Scientist: The target is an isoaspartyl peptidase from Sphingobacterium: MKYSKIALAIHGGAGPDNEFIRANKKQYKDSLQRIANTGYRMLKKGEPAISVVRSVVSMLEDDPLFNAGRGSALNKDGDIEMDAAIMNGADLSAGGVALVTRARNPILLADQVRRHSSHLLLAGVGADNFAVQQHIPTVDCGYFVTEEQRRAWVENAIKQDHDPYAKSGGTVGAVALDQDGNLASTTSTGGTPGKAAGRIGDSCLIGAGCYADNATCAISGTGDGELLMKGLTGYSIAMMIDIRNMPIQEAAEQVIKNNKWEGDIGIIGIDGDGELAIYFNSQRMHRAWVDKYGKSEVHIY

The starting design is an 82-residue minibinder: GRRRRLDDFYDELLDLYYEFFDDFDDDDDEDLRELRETLRRVLRFFFKYGGSFSDEQWAEFLKLVKRLMKERLEEIREKRRR

Folding the sequences together gives this model.
């Protein structure tokens, strides 16, 4: 008998609310629901968690609503620099990329690093060259830049206002538990809008914004990347489960509430029993999931 | 083409600047230096992404940049009068 043990959660990022989000709530919810349902159907067909989380994050990267792949934030110079990571809970294999500019789907490139290199993380020109070597689809940099991003960048550059979209950038991510009991995690981002060139956040760093281990949990994080990096948010949650035998939701709340710095942190997670963790301290976190009972939910606030 | 559009755009921004101030290159005002750097970044942005703009997108973008620049120049002039 196949079991209802499978579960999936995705996020589209934590951060401040704004007028664009409020004006497009339906579009956000429709996209999140469609992508979560697609991932859940893949899990029901018996696809492995690592394949499912890779696919749903690539779909989020293709969606211009989210800050990853197409729709990525622009750095201070008006350039695209993207970070991504993937981790397989079954064998602890992982791959990441930072500051990539050409891969249509940075998460697919991160998976090539995991599968086809002796390294965990590649960055910059080297990672872009690896995409060509691995035949990962590449696009012109203009592909990633939407009209809303162009407008926002120019307004910020000329007006020199306080940025209405705080330091908390958007991000996309996914966690899943498959029919074989394996966990996996993916995280991908364009980073903080207006960031300095060369700034790398948590999303490509295993143990910070992306973590998966069948013995503990799968975690995908979002928010102020520097905070998730300093706190090693993903690994800290895993250690609360492993060492303290803490339920995953309580572990997530404990780690985020005990954060020593002010700022936004959000996570989605799943443990080996299919228990979900959803926690954020920001004004919103785009999120959707299908739990181990098959119940589907989609939220922004 | 693209080069001519960019030259025309630059000339329009320069004309707008001279409605407010006399000396574009030699003014040591910190706010004006920052504005000049910003305009260079905007021009570089056009070089990089302008090929993906439709004529309508180009026109809308030019209108936006001119409006924002005028607002910024007015702000700087008001600040210097104090």
């Amino acid at each position: 008998m196949k079991y209802s043990k499978i579960a999936l959660a995705i996020h589209g990022g934590a951060g401040p609310d704004n007028e664009f989000i409020r004006a497009n709530k339906k579009q956000y919810k429709d996209s999140l629901q469609r992508i979560a349902n697609t991932g859940y159907r893949m899990l029901k067909k018996g696809e492995p968690a690592i394949s499912v989380v890779r696919s749903v994050v690539s779909m989020l990267e293709d969606d211009p609503l989210f800050n990853a792949g197409r729709g990525s934030a622009l750095n201070k110079d008006g350039d695209i620099e993207m970070d991504a990571a993937i981790m397989n809970g079954a064998d602890l294999s992982a791959g990441g990329v930072a500051l990539v500019t050409r891969a249509r789907n940075p998460i697919l490139l991160a998976d090539q690093v995991r599968r086809h290199s002796s390294h965990l993380l590649l960055a910059g020109v080297g990672a872009d060259n690896f995409a060509v070597q691995q035949h990962i689809p590449t696009v012109d940099c203009g592909y990633f830049v939407t009209e809303e991003q162009r407008r926002a960048w120019v307004e910020n550059a000329i007006k020199q206002d306080h940025d209405p979209y705080a330091k908390s950038g958007g991000t996309v991510g996914a966690v899943a538990l498959d029919q074989d009991g394996n966990l996996a995690s993916t995280t991908s981002t364009g980073g903080t809008p207006g960031k300095a060139a060369g700034r790398i956040g948590d999303s490509c760093l295993i143990g910070a914004g992306c973590y998966a281990d069948n013995a503990t949990c799968a975690i995908s994080g979002t928010g102020d990347g520097e905070l998730l990096m300093k706190g090693l948010t993903g690994y800290s949650i895993a250690m609360m489960i492993d060492i303290r035998n803490m339920p995953i939701q309580e572990a997530a709340e404990q780690v985020i509430k005990n954060n020593k710095w002010e700022g936004d942190i959000g996570i989605i997670g799943i443990d080996g029993d299919g228990e979900l963790a959803i926690y954020f301290n920001s004004q919103r976190m785009h999120r959707a999931w299908v739990d181990k009972y098959g119940k589907s939910e989609v939220h922004i606030y | 083409g693209r080069r001519r559009r960019l030259d025309d755009f630059y000339d329009e921004l320069l004309d707008l600047y001279y409605e407010f101030f006399d000396d574009f290159d030699d003014d040591d005002d910190e706010d004006l230096r920052e504005l000049r750097e910003t305009l260079r970044r905007v021009l570089r942005f056009f070089f990089k992404y302008g090929g993906s703009f439709s004529d309508e997108q180009w026109a809308e973008f030019l209108k936006l940049v001119k409006r924002l620049m005028k607002e910024r120049l007015e702000e700087i002039r008001e600040k210097r009068r104090r």

Where do they meet?

Colleague: The binder's third and fourth helices lie against a target helix bearing R150, W153, V154 and I158. The binder also reaches the target's C141, G142 and V145, and a loop containing G78 and D79. Every structure and effect here is predicted; none is measured.

Scientist: The first round makes T38A and L64F. In the binder's third helix, T38 rests against the target's A157 and I158; in the fourth, L64 meets target R151. Do these mutations strengthen or weaken the complex?

Colleague: They strengthen it in the prediction, and this design becomes the incumbent. A38 only grazes target A157 and Q160, while F64 spans R151 and V154. The ring may cover more nonpolar surface, but either mutation could be responsible.

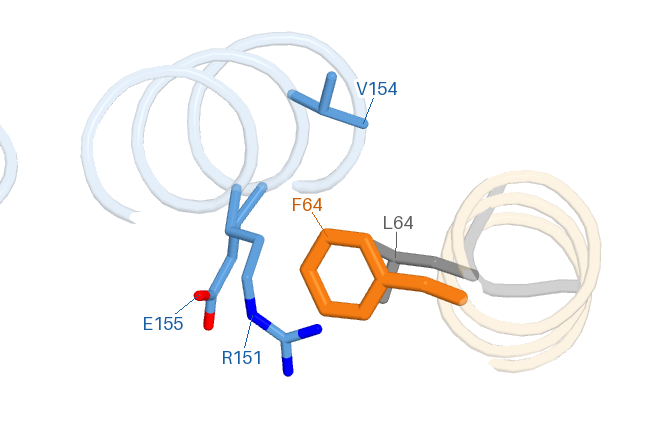
L64F beside target R151, V154 and E155, with the old side chain gray, the new one orange and target residues blue. Each close-up shows one of several predicted models, with close polar atoms joined by dashes; a bond that most other predictions lack is treated as absent in the text.

Scientist: Next come F24P, in the second helix with no lasting hold on the target, and V42I, where valine touches target I158. Keep, cut, or indifferent?

Colleague: Keep both; predicted binding improves. I42 reaches target W153 as well as I158, and binder L35 now meets I158 too. The extra carbon plausibly fills a hydrophobic gap, though P24, still off the interface, could contribute indirectly.

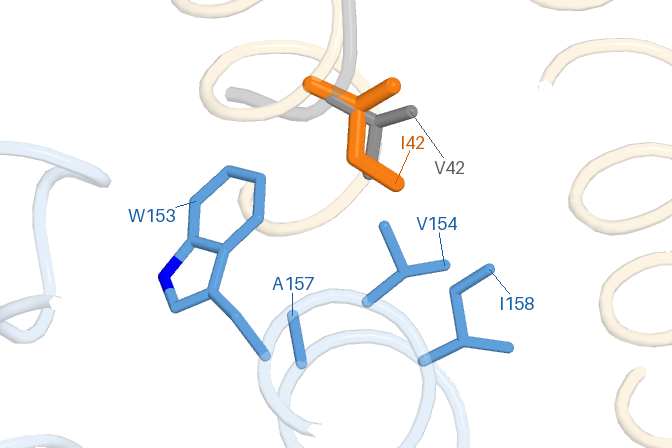
V42I near target W153, V154, A157 and I158.

Scientist: Now R41H with M69A. Binder R41 lies against target W153 and the similarly charged K76, and M69 against I158. Is this bad news for binding?

Colleague: No, the prediction is neutral, so the incumbent stays. H41 retains W153 but leaves K76, and A69 hardly reaches I158. Relief from charge repulsion might offset the lost packing.

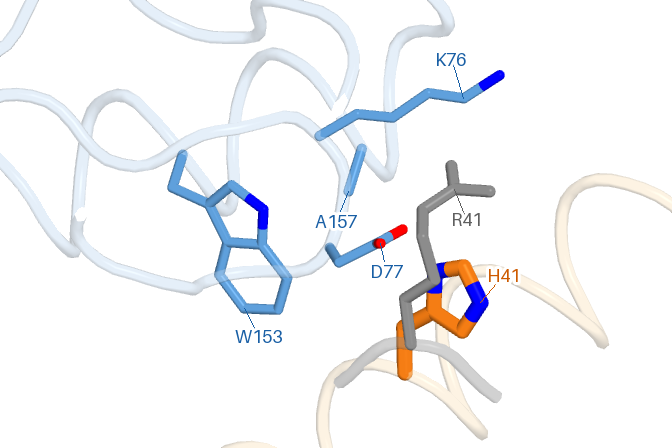
R41H near target K76, D77, W153 and A157.

Scientist: Take F64W alone. The phenylalanine covers target R151 and V154. Is the complex stronger or weaker?

Colleague: Weaker, as modelled, so F64 stays. Tryptophan adds contact with target E155, but hydrogen bonds vanish between binder Y49 and the target's G78 backbone, and between binder S52 and target D140. The larger ring may nudge the binder out of position.

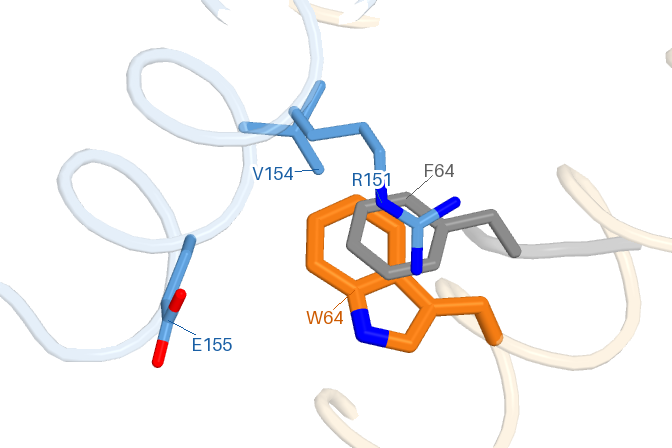
F64W alongside target R151, V154 and E155.

Scientist: Give me a call on F61M with M69G, both in the fourth helix. F61 sits on target R150 and V154, and M69 on I158.

Colleague: Cut; computed binding worsens. M61 holds those neighbors and adds R151, while G69 all but loses I158. A flexible chain may fit less snugly than a ring, and glycine can loosen a helix, but the two effects can't be separated.

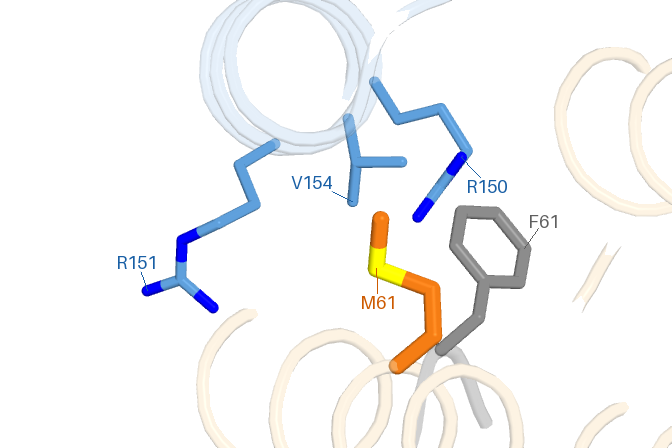
F61M with target R150, R151 and V154.

Scientist: Does V65Y spell trouble? In the incumbent, this valine just brushes target V154 and I158.

Colleague: Yes, binding is expected to suffer, and valine remains. Y65 settles against I158, yet the binder loses its hydrogen bonds to target G78 and D140. As with W64, added bulk seems to gain local contact at the expense of the fit elsewhere.

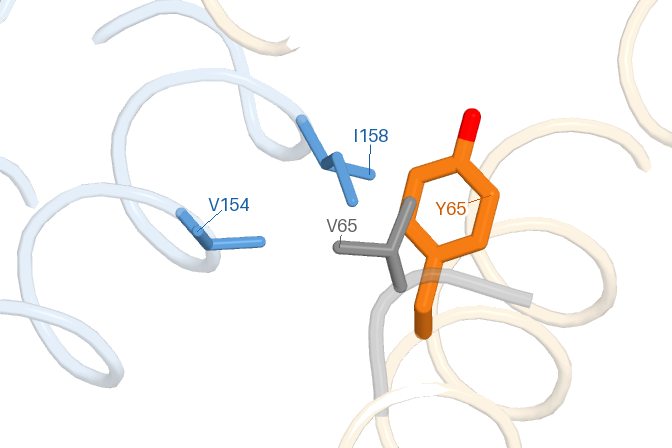
V65Y next to target V154 and I158.

Scientist: Farther along that helix, R72 touches target I158 and K159 and hydrogen-bonds to Q160. Does R72E strengthen or weaken the complex?

Colleague: It does neither in the model, and the incumbent stands. E72 retains only I158. Since reversing the charge makes so little difference, the contacts with K159 and Q160 are probably dispensable.

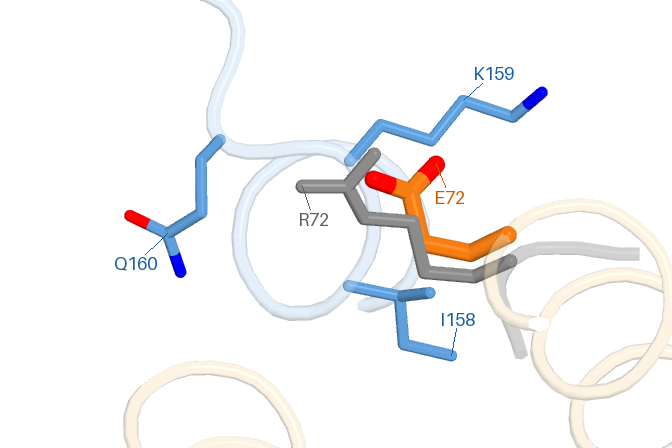
R72E near target I158, K159 and Q160.

Scientist: What's the call on Q57G with R67V? Binder Q57 skims target R150, and R67 sits near another positive charge, target R151.

Colleague: Cut; predicted binding falls. G57 still skims R150, and V67 is clear of the target, removing the repulsion. Those contacts explain little. Both newcomers suit a helix less well than the residues they replace, so the fourth helix may be less stable.

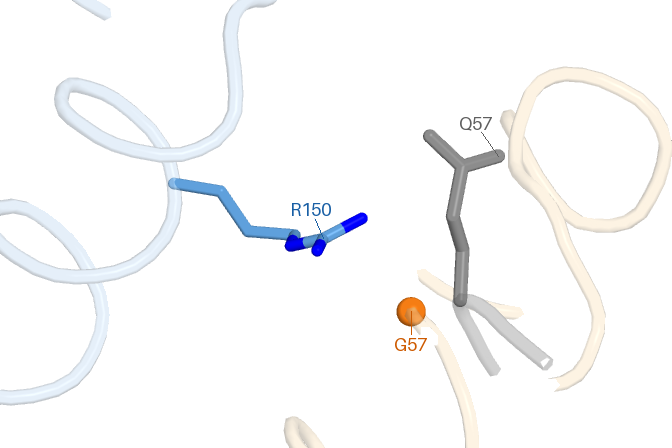
Q57G beside target R150.

Scientist: This round makes F64Q, replacing the ring that lies over target R151 and V154. Is that bad news?

Colleague: No, good news: modelled binding rises, giving a new incumbent. Q64 preserves both contacts and hydrogen-bonds to the backbone of R151. The binder's S52 loses its bond to target D140, evidently an affordable loss. Glutamine beats phenylalanine, which beats tryptophan, so this spot seems to prefer a slim side chain with a polar tip.

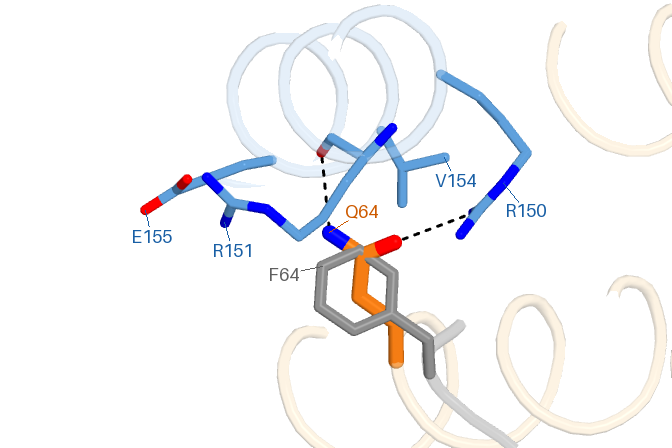
F64Q among target R150, R151, V154 and E155.

Scientist: Then E34A with Y49W, in the third helix. The backbone of E34 hydrogen-bonds to target Q160. Y49 bonds to the target's G78 backbone and nestles against C141, G142 and V145. Stronger or weaker?

Colleague: Far weaker, by prediction, so both are dropped. A34 scarcely reaches Q160. W49 retains tyrosine's partners, but binder R44 loses its hydrogen bond to the target's D77 backbone and its salt bridge with D79. The bigger ring might push the helix off that loop, though E34A could share the blame.

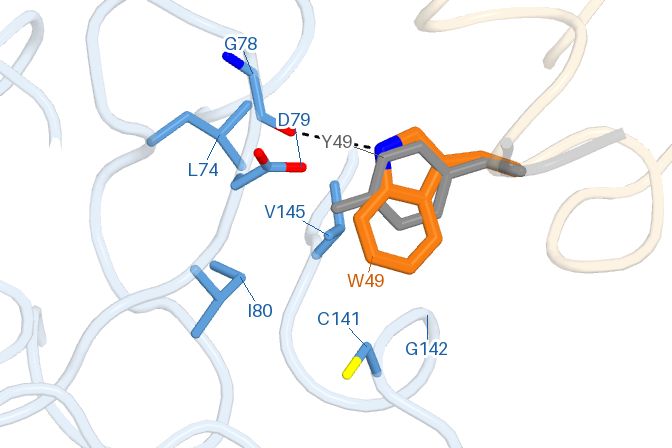
Y49W with target G78, D79, C141, G142 and V145.

Scientist: F9L is in the binder's first helix, where the phenylalanine has no regular target partner. Keep, cut, or indifferent?

Colleague: Indifferent; predicted binding is flat, and F9 stays. Leucine is also off the interface, and presumably serves the fold about as well.

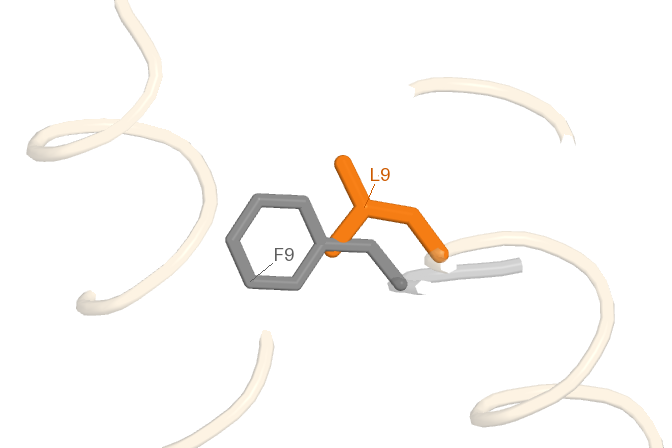
F9L, with no target residue close enough to draw.

Scientist: Do F61D and M69V hurt binding? Binder F61 still rests on target R150 and V154, and M69 on I158.

Colleague: Yes, it suffers in the prediction, and neither carries forward. D61 forms a salt bridge with R150 but gives up V154, while V69 maintains contact with I158. An exposed charge pair may not repay the lost hydrophobic cover. Both rounds replacing F61 fare worse, although both also change M69.

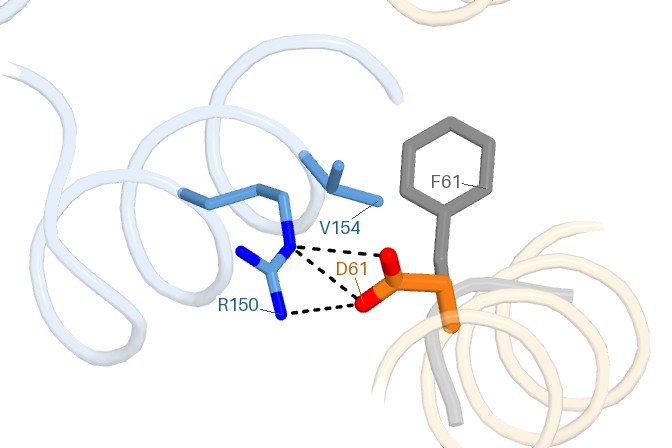
F61D beside target R150 and V154.

Scientist: Now D7E in the first helix, D25E in the second, G50S in a loop and L73K in the fourth helix. None of the old residues consistently touches the target. Do these strengthen or weaken the complex?

Colleague: They are predicted to strengthen it, and all join the incumbent. The new residues also stay off the target, so contacts offer no explanation. Glutamate favors helices more than aspartate does, and lysine suits an exposed surface, so a steadier binder is one possibility. No single mutation can be credited.

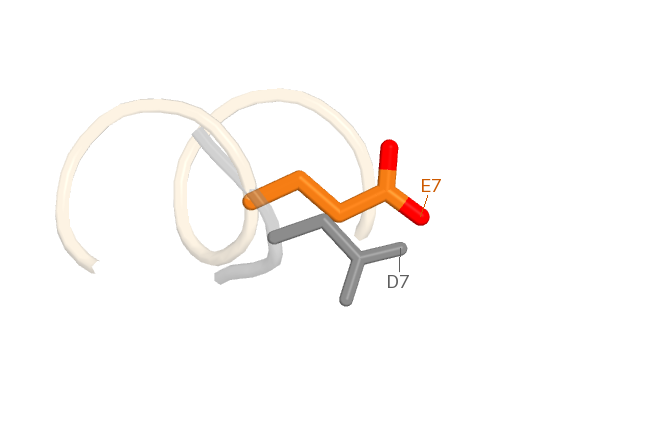
D7E, with no target residue near enough to show.

Scientist: Give me a call on F45L, Q57N, L68I and R72T. Binder F45 lies against target R150 and W153, and Q57 against E147. L68 spans V154, E155, I158 and K159, and R72 touches I158.

Colleague: Cut; computed binding is far worse. L45 and T72 retain their neighbors, N57 adds hydrogen bonds to target E147 and R150, and I68 loses V154. Leucine may fill the space beside W153 less well than an aromatic ring, and the other replacements are all poorer helix formers. Which matters most is unresolved.

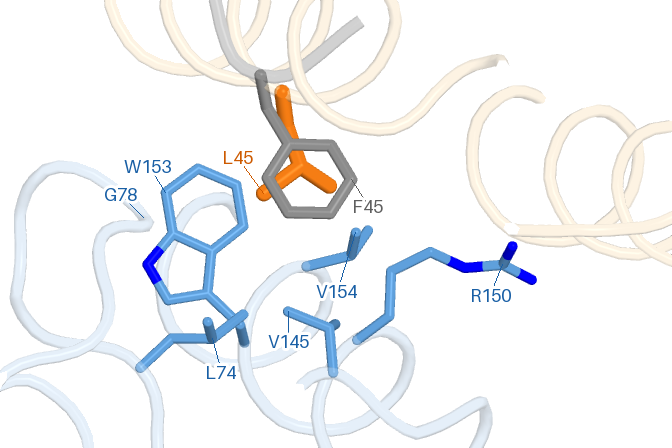
F45L near target V145, R150, W153 and V154.

Scientist: So which design comes out best?

Colleague: The one carrying D7E, F24P, D25E, T38A, V42I, G50S, L64Q and L73K. It is predicted to bind far better than the start, with a confidently modelled interface.

Its sequence is: GRRRRLEDFYDELLDLYYEFFDDPEDDDDEDLRELREALRRILRFFFKYSGSFSDEQWAEFLKQVKRLMKERKEEIREKRRR

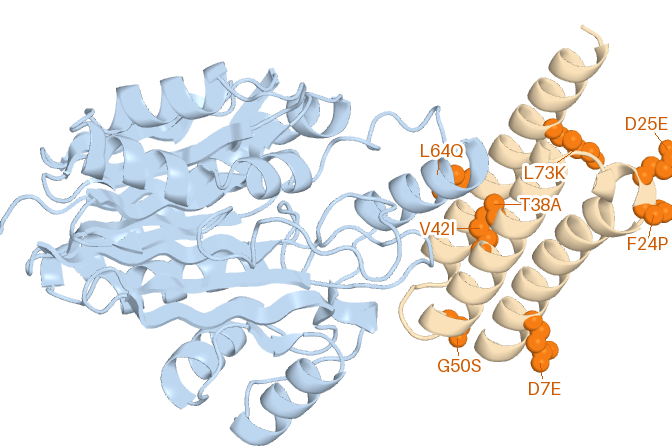
The final complex, with the target pale blue, the binder pale orange and side chains that differ from the start as orange spheres.

Scientist: What does this target want from a binder?

Colleague: The predictions favor hydrophobic cover along the target helix from R150 to I158. Binder F45 and F61 place aromatic rings against R150, with F45 also meeting W153 and F61 meeting V154. Aliphatic side chains at L35, I42, L68 and M69 surround I158, and a small A38 fits beside A157. Most of these assignments rest on contacts and combined mutations.

The favored polar anchors are binder Y49, bonded to the target's G78 backbone, and positive R44 and K48, paired with target D79. The clearest single preference is glutamine at binder position 64, reaching the backbone of target R151. Position 72 tolerates either charge.

The predictions argue against large aromatics at 64 and 65. Less certainly, they disfavor tryptophan at 49, losing the rings at 45 and 61, and poor helix formers in the fourth helix. Extra contacts alone don't signal a better design, since several rounds gain them while predicted binding falls.